The surface that this binder covers has two characters. On one side, a loop and a nearby helix present acidic side chains, and VH sits over them. On the other, helices offer a mixture of greasy, polar and basic side chains, and VL covers these. The target is a phage tail assembly protein from Alteromonadales, and the sequence shown may be only one of its domains. The binder is an antibody Fv. Structures and outcomes here are all computed, not measured: likely, but unverified.

Target: MTEIIKLTFPVTVDGHEYAELNMRRPKVRDRLMVDKADISESESEIRYFSHLCEVSPDIIEELDWSDFVKLREALQAFLVSRPSV

Starting Fv, VH and VL: VH: DVQLQESGPSLVKPSQTLSLTCSVTGDSITRYWWSWIRKFPGNRLEYMGYVNDDGDTYYNPSLKSRISITRDTSKNQYYLDLNSVTTEDTATYYCANRHLDYWGQGTLVTVSA VL: DIVLTQSPATLSVTPGNSVSLSCRASQSILFLLHWYQQKSHESPRLLIKFTNTLESGIPSRFSGSGSGTDFTLSINSVETEDFGMYFCQQGDTSLFTFGGGTKLEIK

Predicted complex (target, then binder):
């Protein structure tokens, strides 16, 4: 299961253009692998989204902040979604 | 098709500056991020740094005091300057894009008295 | 720096047999591991990106697997054109690092 995040500000990095990202549903393993690295929380978040969206960290680093916030919201929806009525 | 070619001196004396040029053909350098990589005798590869599409740079911390990567978009070229070289800087130098799917042919630079 | 350890250093094989090359990272790099081939007097050539995605034009006898810290490049039915050096590279940090290489040679 994946969530499509449409980018208001498409990014082009190293000749690769992205107008959307596809975030897969995270597993506990995904979090543990990122948490084992000795890096800042910001760097951990970039690696986490890079992993879940299956793109280079360079793409995540070049996102407009408003689009990066969409990634946070999509992740939160996976982790804390209420059951549908 | 993007093609890269390194050029510059093959012999540099200790304490001098090693200066290389990467000439890019087939596309504008403004579309890509551009790297320098070197391979030492004994097959050890080292990533040196990049210049991105805005002209901002990233440098390997081990080289940061000695390295400069610049570009000239009008010539479709980018450059490596490595200051204060020693014999330990003897290597084959490659230009490549950031994601390392395009490489130049490499140029051997020997640092010797 | 993230250290990548490749093993074995040299692998001798008769054409037609299959081989596996190992790359181990000093810390988790998730799936951000890439494989290159370098033949004598040539530049490195990207074979596999993101652990298991074959680059365009690379024969299907090449495959990759792994995650986290342990990664494998497999070559099914080695051909004479496959002999040379193989390097892994991590793309998880701004500073890319490479393994020390595995030499694949004819037995």
């Amino acid at each position: 299961m994946t969530e499509i995040i449409k980018l208001t500000f498409p990014v082009t990095v190293d000749g690769h253009e992205y107008a959307e990202l596809n975030m897969r549903r995270p597993k506990v393993r995904d979090r543990l692998m990122v948490d084992k690295a000795d890096i800042s929380e910001s760097e951990s978040e970039i690696r986490y989204f890079s992993h879940l969206c299956e793109v280079s960290p360079d793409i995540i680093e070049e996102l407009d902040w408003s689009d990066f916030v969409k990634l946070r919201e999509a992740l939160q929806a996976f982790l804390v979604s209420r059951p549908s009525v | 098709d993007v093609q890269l070619q390194e050029s510059g001196p093959s012999l540099v004396k200790p304490s001098q500056t090693l200066s290389l040029t990467c000439s890019v053909t087939g596309d504008s350098i403004t579309r890509y991020w551009w790297s320098w990589i070197r391979k030492f005798p004994g097959n050890r590869l080292e990533y040196m740094g990049y210049v991105n599409d805005d002209g901002d740079t990233y440098y390997n911390p081990s080289l940061k005091s000695r390295i400069s990567i610049t570009r000239d978009t009008s010539k479709n070229q980018y450059y490596l300057d490595l200051n204060s070289v020693t014999t330990e800087d003897t290597a084959t130098y490659y230009c490549a894009n950031r994601h390392l799917d395009y490489w130049g042919q490499g140029t051997l630079v020997t640092v010797s008295a | 720096d993230i250290v990548l350890t490749q093993s074995p250093a040299t692998l001798s094989v008769t054409p037609g047999n299959s081989v596996s090359l190992s790359c181990r990272a000093s810390q988790s790099i998730l799936f951000l591991l890439h494989w290159y081939q370098q033949k004598s007097h040539e530049s490195p050539r990207l074979l596999i990106k993101f652990t298991n995605t074959l680059e365009s034009g690379i024969p299907s006898r090449f495959s990759g697997s792994g995650s986290g810290t342990d990664f494998t490049l497999s070559i099914n039915s080695v051909e004479t054109e496959d002999f040379g050096m193989y390097f892994c590279q991590q793309g998880d940090t701004s500073l890319f690092t490479f393994g020390g290489g595995t030499k694949l040679e004819i037995k």

Residues are numbered sequentially along each chain as shown, not by an antibody scheme. In the starting model, VH reaches target D14 and G15 in the loop, V13 in the strand before it, and D58 and E62 in a helix. Y32 and W33 of CDR-H1 pack here, while N97, R98 and H99 of CDR-H3 add polar contacts, including a salt bridge from R98 to D58. VL covers target M33, V34, R47, S50, H51, E54 and P57, mostly through L30, F31 and L32 of CDR-L1, and D92 of CDR-L3 forms a salt bridge with R47. This Fv is the first template. Each variant is compared with the template of the moment, and replaces it only if the calculation favors it.

## Variant 1: VL L30Y

L30Y, in CDR-L1, is neither favored nor disfavored by the calculation, so the template stays. L30 packs on target M33, V34, R47 and H51. Y30 keeps most of that patch but exchanges H51 for A37. Nearby, the backbone hydrogen bond from VL S28 to R47 disappears, while one from the backbone of VL D92 to R47 appears. Tyrosine is larger than leucine yet still largely greasy, which probably explains why it is tolerated.

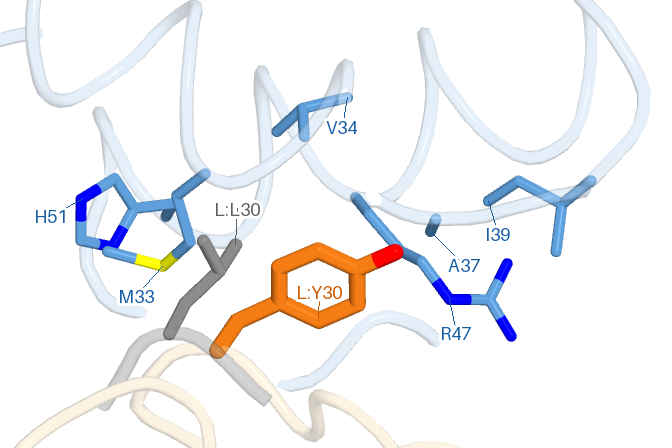
VL L30Y beside target M33, V34, R47 and H51, with the old side chain in gray, the new one in orange and the target's residues in blue. Throughout, dashed lines are the polar contacts of just the one model drawn; some don't hold up in repeat predictions, and the text doesn't count them.

## Variant 2: VH Y32K

Y32K, in CDR-H1, is strongly disfavored by the calculation, and the template is kept. Y32 packs on target D14 and G15. The model finds no dependable placement for K32, so its contacts cannot be read. Lysine's positive charge might seem a match for acidic D14, but the substitution also removes an aromatic ring and its hydroxyl, and the charge apparently does not make up for them.

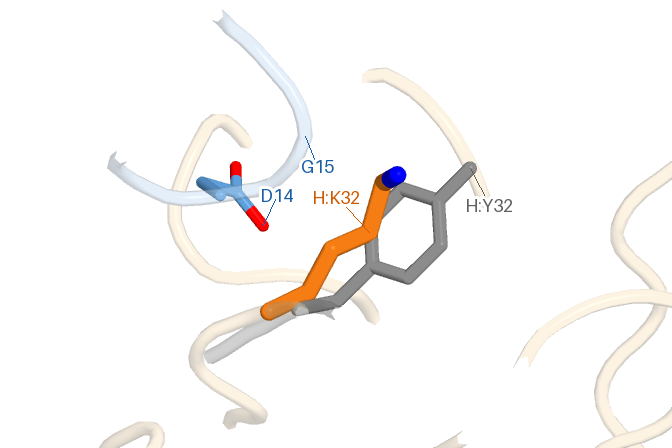
VH Y32K near target D14 and G15, with the variant laid onto the earlier design's pose.

## Variant 3: VH R31Y and VL Q27W

This variant joins two substitutions, R31Y in CDR-H1 and Q27W in CDR-L1, and the pair is disfavored by the calculation. The template does not change. R31 makes a hydrogen bond from its backbone to the backbone of target G15, and Q27 only grazes A37 and R47. Neither new side chain is placed with confidence. Both are bulky aromatics, but the pair was not separated, so the loss cannot be assigned to either one.

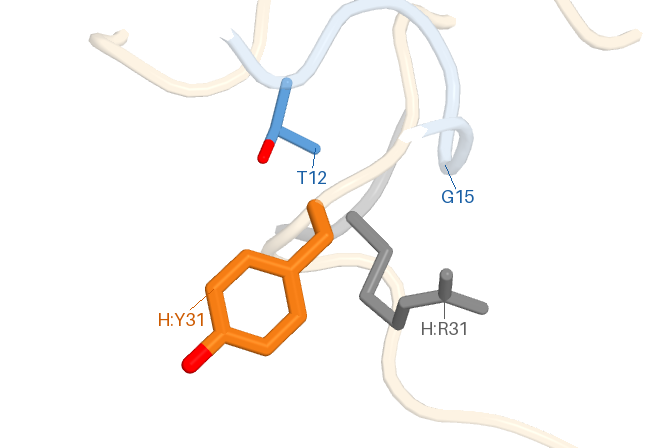
VH R31Y, one of the variant's two substitutions, near target T12 and G15.

## Variant 4: VH Y32F

Y32F is strongly disfavored by the calculation, and the template stands. It is a much gentler change than Y32K: phenylalanine keeps the aromatic ring and drops only the hydroxyl. Even so, the model gives F32 no trustworthy position against D14 and G15. One inference covers both substitutions at this position: the hydroxyl matters beside this polar loop. It remains tentative, because the template's contacts show Y32 packing but no hydrogen bond.

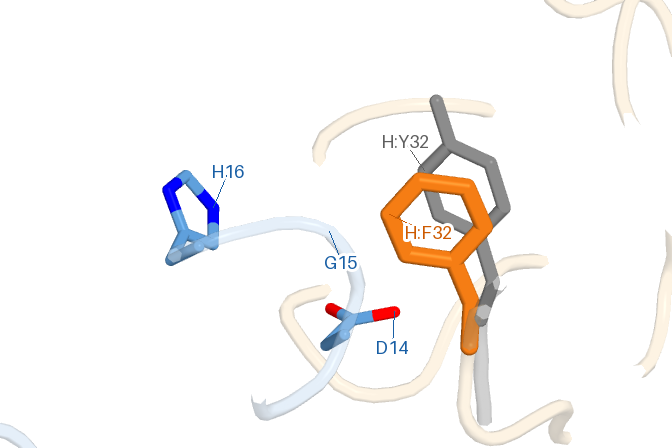
VH Y32F near target D14, G15 and H16, with the variant laid onto the earlier design's pose.

## Variant 5: VL S28R

S28R, in CDR-L1, is disfavored by the calculation, so the template carries on unchanged. S28 is small and makes a hydrogen bond from its backbone to target R47. Arginine is long and positively charged, and its modelled position is too uncertain to interpret. A likely reason for the loss is that this extra bulk and charge suit a place close to the basic R47 poorly.

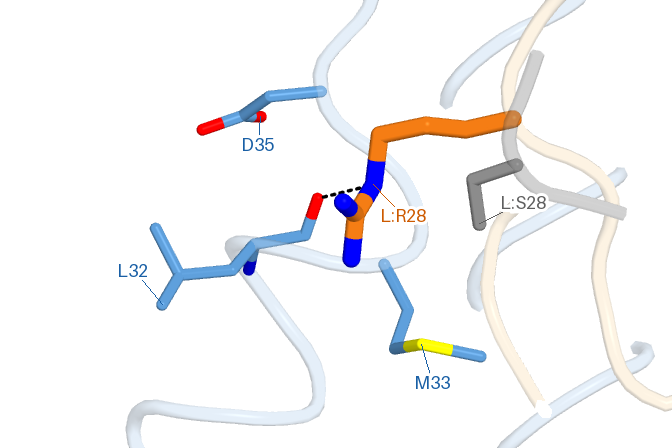
VL S28R near target L32, M33 and D35.

## Variant 6: VL S94T

S94T, in CDR-L3, is disfavored by the calculation, and the template remains. The substitution adds only a methyl group. S94 lies at the edge of the interface, where it makes slight contact with target E61, and T94 has no reliable placement. The contacts do not explain why so small a change should cost anything.

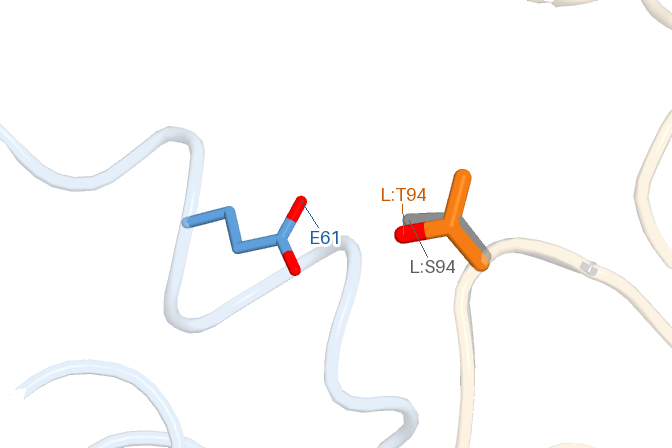
VL S94T near target E61, with the variant laid onto the earlier design's pose.

## Variant 7: VL T53Q

T53Q, in CDR-L2, is favored by the calculation and becomes the new template. Neither T53 nor Q53 makes a steady contact with the target in these models. The differences lie elsewhere: VH H99 now packs on target S56, while VL D92 no longer packs on R47. Glutamine is longer and can reach farther than threonine, but nothing it touches here accounts for the gain.

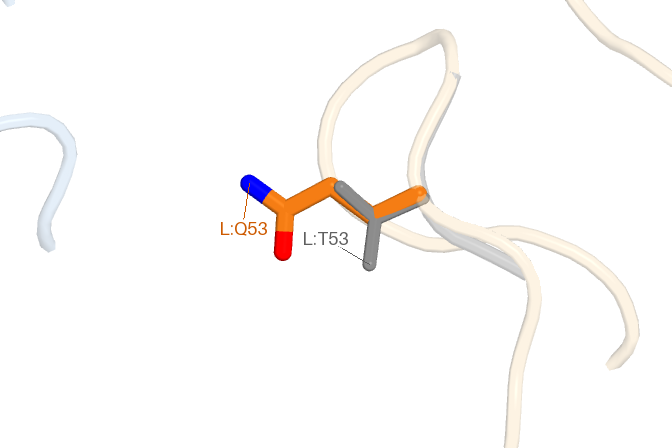
VL T53Q in CDR-L2, where no target residue is close enough to be drawn.

## Variant 8: VL L30R

L30R is disfavored by the calculation, and the template with Q53 is retained. R30 still packs on target M33, V34 and H51, but where L30 packs on R47, arginine brings a second positive charge close to it. The model also loses VH H99's hydrogen bond to and packing on S56, along with the backbone hydrogen bond from VL S28 to R47. Repulsion between like charges is a reasonable explanation.

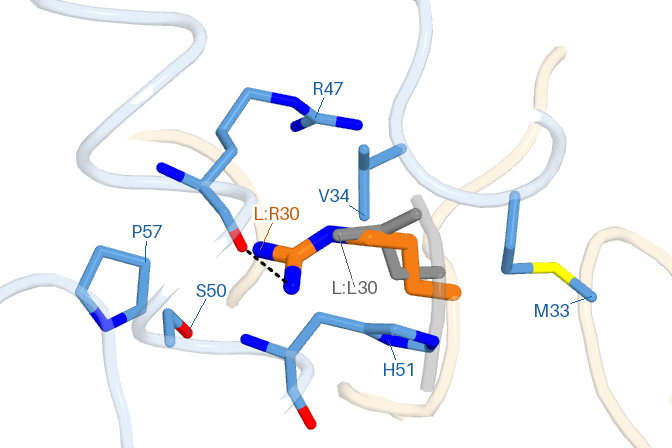
VL L30R near target M33, V34, R47 and H51.

## Variant 9: VL F31V and VL D92V

F31V in CDR-L1 and D92V in CDR-L3 arrive together, and the pair is strongly favored by the calculation. Both enter the template. F31 packs on target S50, H51 and E54, whereas the smaller V31 packs on H51 alone. D92 gives up its salt bridge with R47, and V92 packs on that residue instead. Around them, VL F50 now packs on E54 and VL Q53 forms a hydrogen bond with E54. These new contacts may contribute to the gain, but the substitutions were not tested apart, so neither can take the credit.

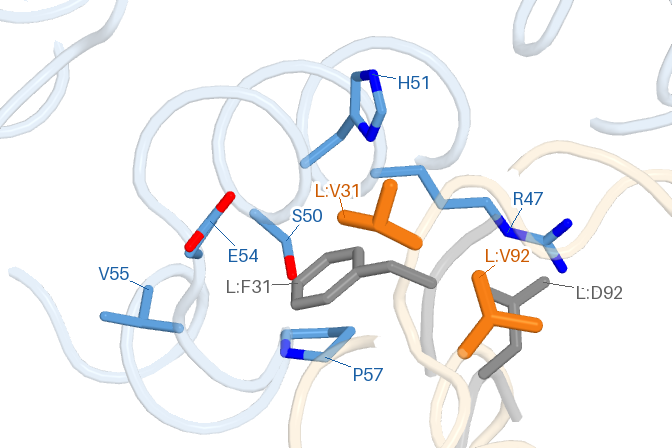
VL F31V and D92V near target R47, S50, H51 and E54.

## Variant 10: VL L30V

L30V is disfavored by the calculation, leaving the template as it was. Valine is greasy like leucine but smaller. V30 still packs on target M33, V34 and H51, but it loses R47. Two hydrogen bonds appear nearby, from the side chain of VH R31 to the backbone of G15 and from the backbone of VL S28 to R47, yet the prediction does not improve. The shorter side chain probably fills this patch less well.

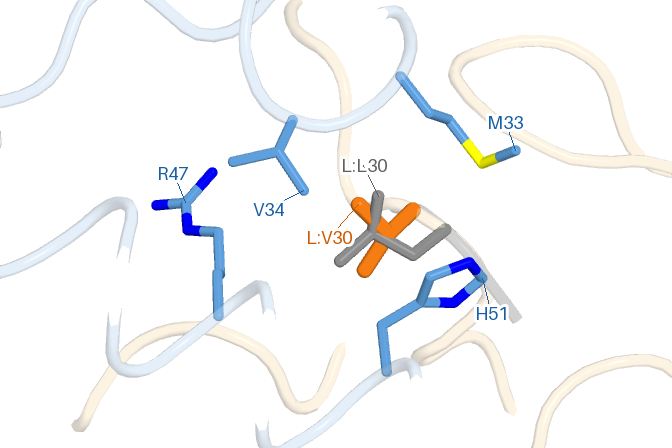
VL L30V near target M33, V34, R47 and H51.

## Variant 11: VL L30Y

L30Y returns, now alongside Q53, V31 and V92, and this time it is favored by the calculation. It joins the template. Y30 packs on the same target residues as L30, namely M33, V34, R47 and H51, whereas in the original setting it gave up H51. VL L32 also gains packing on S50. The likely inference is that a large aromatic side chain suits this patch, but that its benefit depends on its neighbors.

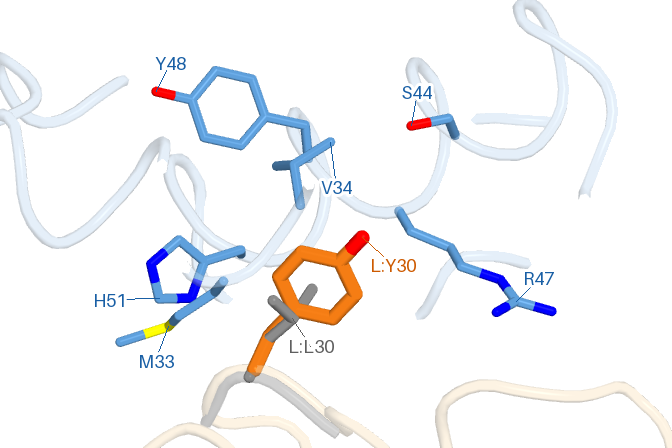
VL L30Y in the updated template, near target M33, V34, R47 and H51.

## Variant 12: VL V92I

V92I is neither favored nor disfavored by the calculation, and V92 stays in the template. Both side chains pack on target R47. Isoleucine is slightly larger but has the same greasy character, which fits the even result. The one recorded difference is elsewhere: the hydrogen bond from the backbone of VL V31 to H51 is missing.

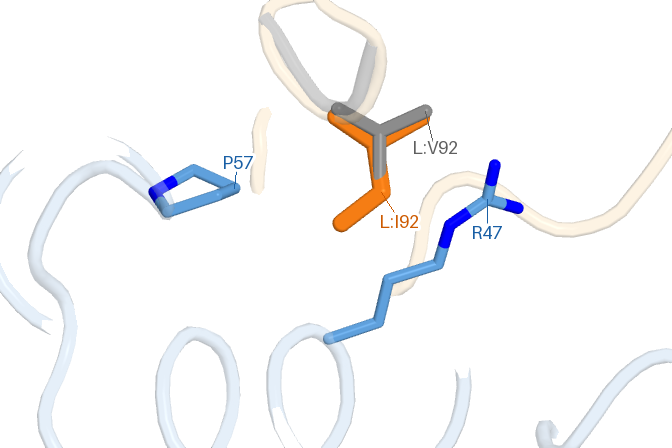
VL V92I near target R47 and P57.

## Variant 13: VL L32R

L32R, in CDR-L1, is strongly disfavored by the calculation, and the template is untouched. L32 packs on target S50 and P57. R32 has no position that the model supports with confidence. Putting a charged side chain where a greasy one sits against proline is the probable source of the loss.

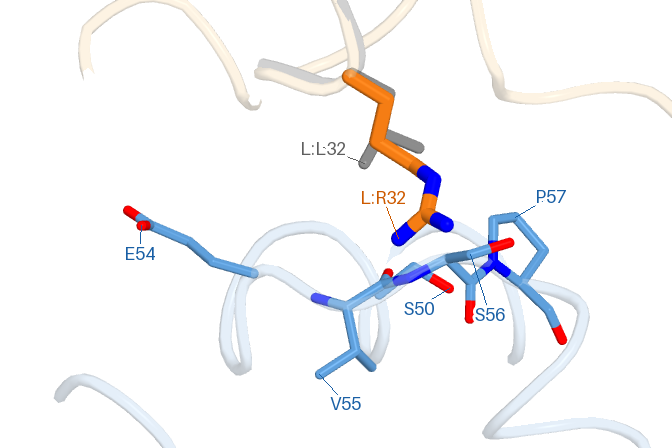
VL L32R near target S50, E54 and P57, with the variant laid onto the earlier design's pose.

## Variant 14: VH D53S

D53S, in CDR-H2, is neither favored nor disfavored by the calculation, so D53 remains. D53 only brushes target T12, and S53 makes no steady contact. Other changes are mixed: the side chain of VH R31 gains a hydrogen bond to the backbone of G15, but VH W33 stops packing on D14, and VH D54 comes near E62, which carries the same charge. With so little contact at position 53 to begin with, an even result is unsurprising.

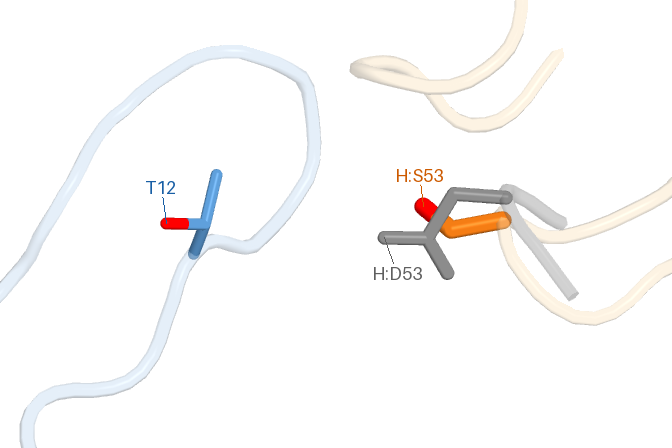
VH D53S near target T12.

## Variant 15: VH W33S

W33S, in CDR-H1, is disfavored by the calculation, and the template keeps W33. The tryptophan packs on target V13, D14, D58 and E62, and its backbone makes a hydrogen bond to D14. S33 keeps that backbone bond but loses all the packing. The loss of a large aromatic surface is the likely reason.

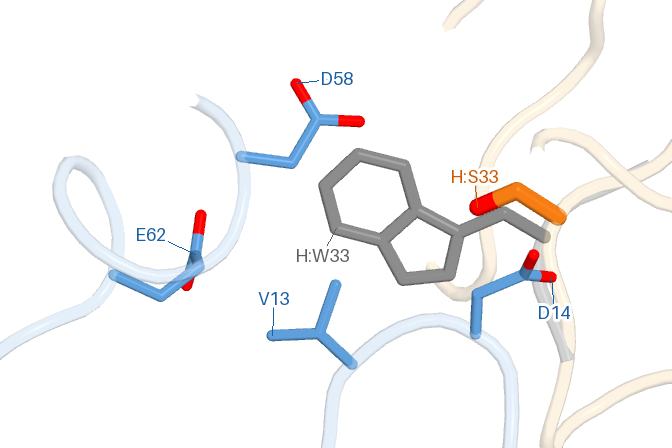
VH W33S near target V13, D14, D58 and E62.

## The best design

The overall best is the template carrying VL T53Q, F31V, D92V and L30Y, with VH unchanged from the start. Taken together, these substitutions are strongly favored by the calculation over the starting Fv.

Best Fv, VH and VL: VH: DVQLQESGPSLVKPSQTLSLTCSVTGDSITRYWWSWIRKFPGNRLEYMGYVNDDGDTYYNPSLKSRISITRDTSKNQYYLDLNSVTTEDTATYYCANRHLDYWGQGTLVTVSA VL: DIVLTQSPATLSVTPGNSVSLSCRASQSIYVLLHWYQQKSHESPRLLIKFTNQLESGIPSRFSGSGSGTDFTLSINSVETEDFGMYFCQQGVTSLFTFGGGTKLEIK

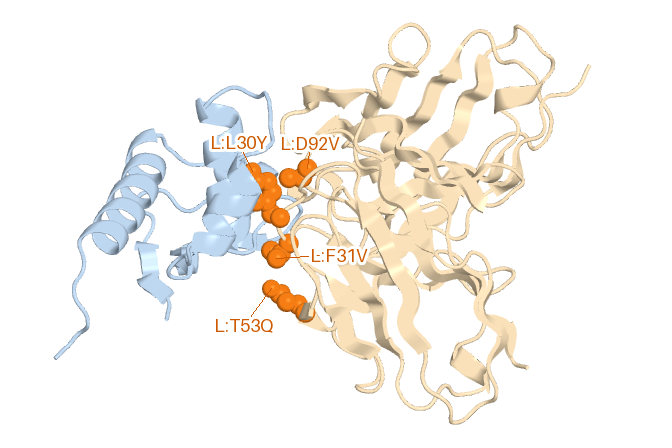
The whole complex, with the target in pale blue, the binder in pale orange, and the side chains that differ from the start as orange spheres.

## What this target wants from a binder

On the acidic side, the predictions favor keeping the aromatic pair in CDR-H1. Y32 lies against D14 and G15, and neither lysine nor phenylalanine replaces it. W33 spans V13, D14, D58 and E62, and serine is too small to do the same. In CDR-H3, N97, R98 and H99 supply polar and charged partners for D14 and D58. That chemistry makes sense, but these positions were not varied. VH D53 appears to accept serine.

On the VL side, position 30 calls for a broad, mostly greasy side chain over M33, V34, R47 and H51. Tyrosine is favored there once its neighbors have changed, while valine and arginine are not. L32 should stay greasy against P57. At position 92, valine and isoleucine perform alike beside R47, so the original salt bridge does not seem essential. How much of the gain belongs to V92 and how much to V31 remains open. Q53 is favored, and it later bonds with E54, though its first model does not show why it helps.

The clearest thing to avoid is arginine in CDR-L1: it is disfavored at positions 28, 30 and 32, and at 30 it sits close to the like-charged R47. The predictions also advise against threonine at VL S94, for no visible reason, and against combining VH R31Y with VL Q27W, where the source of the harm is unresolved.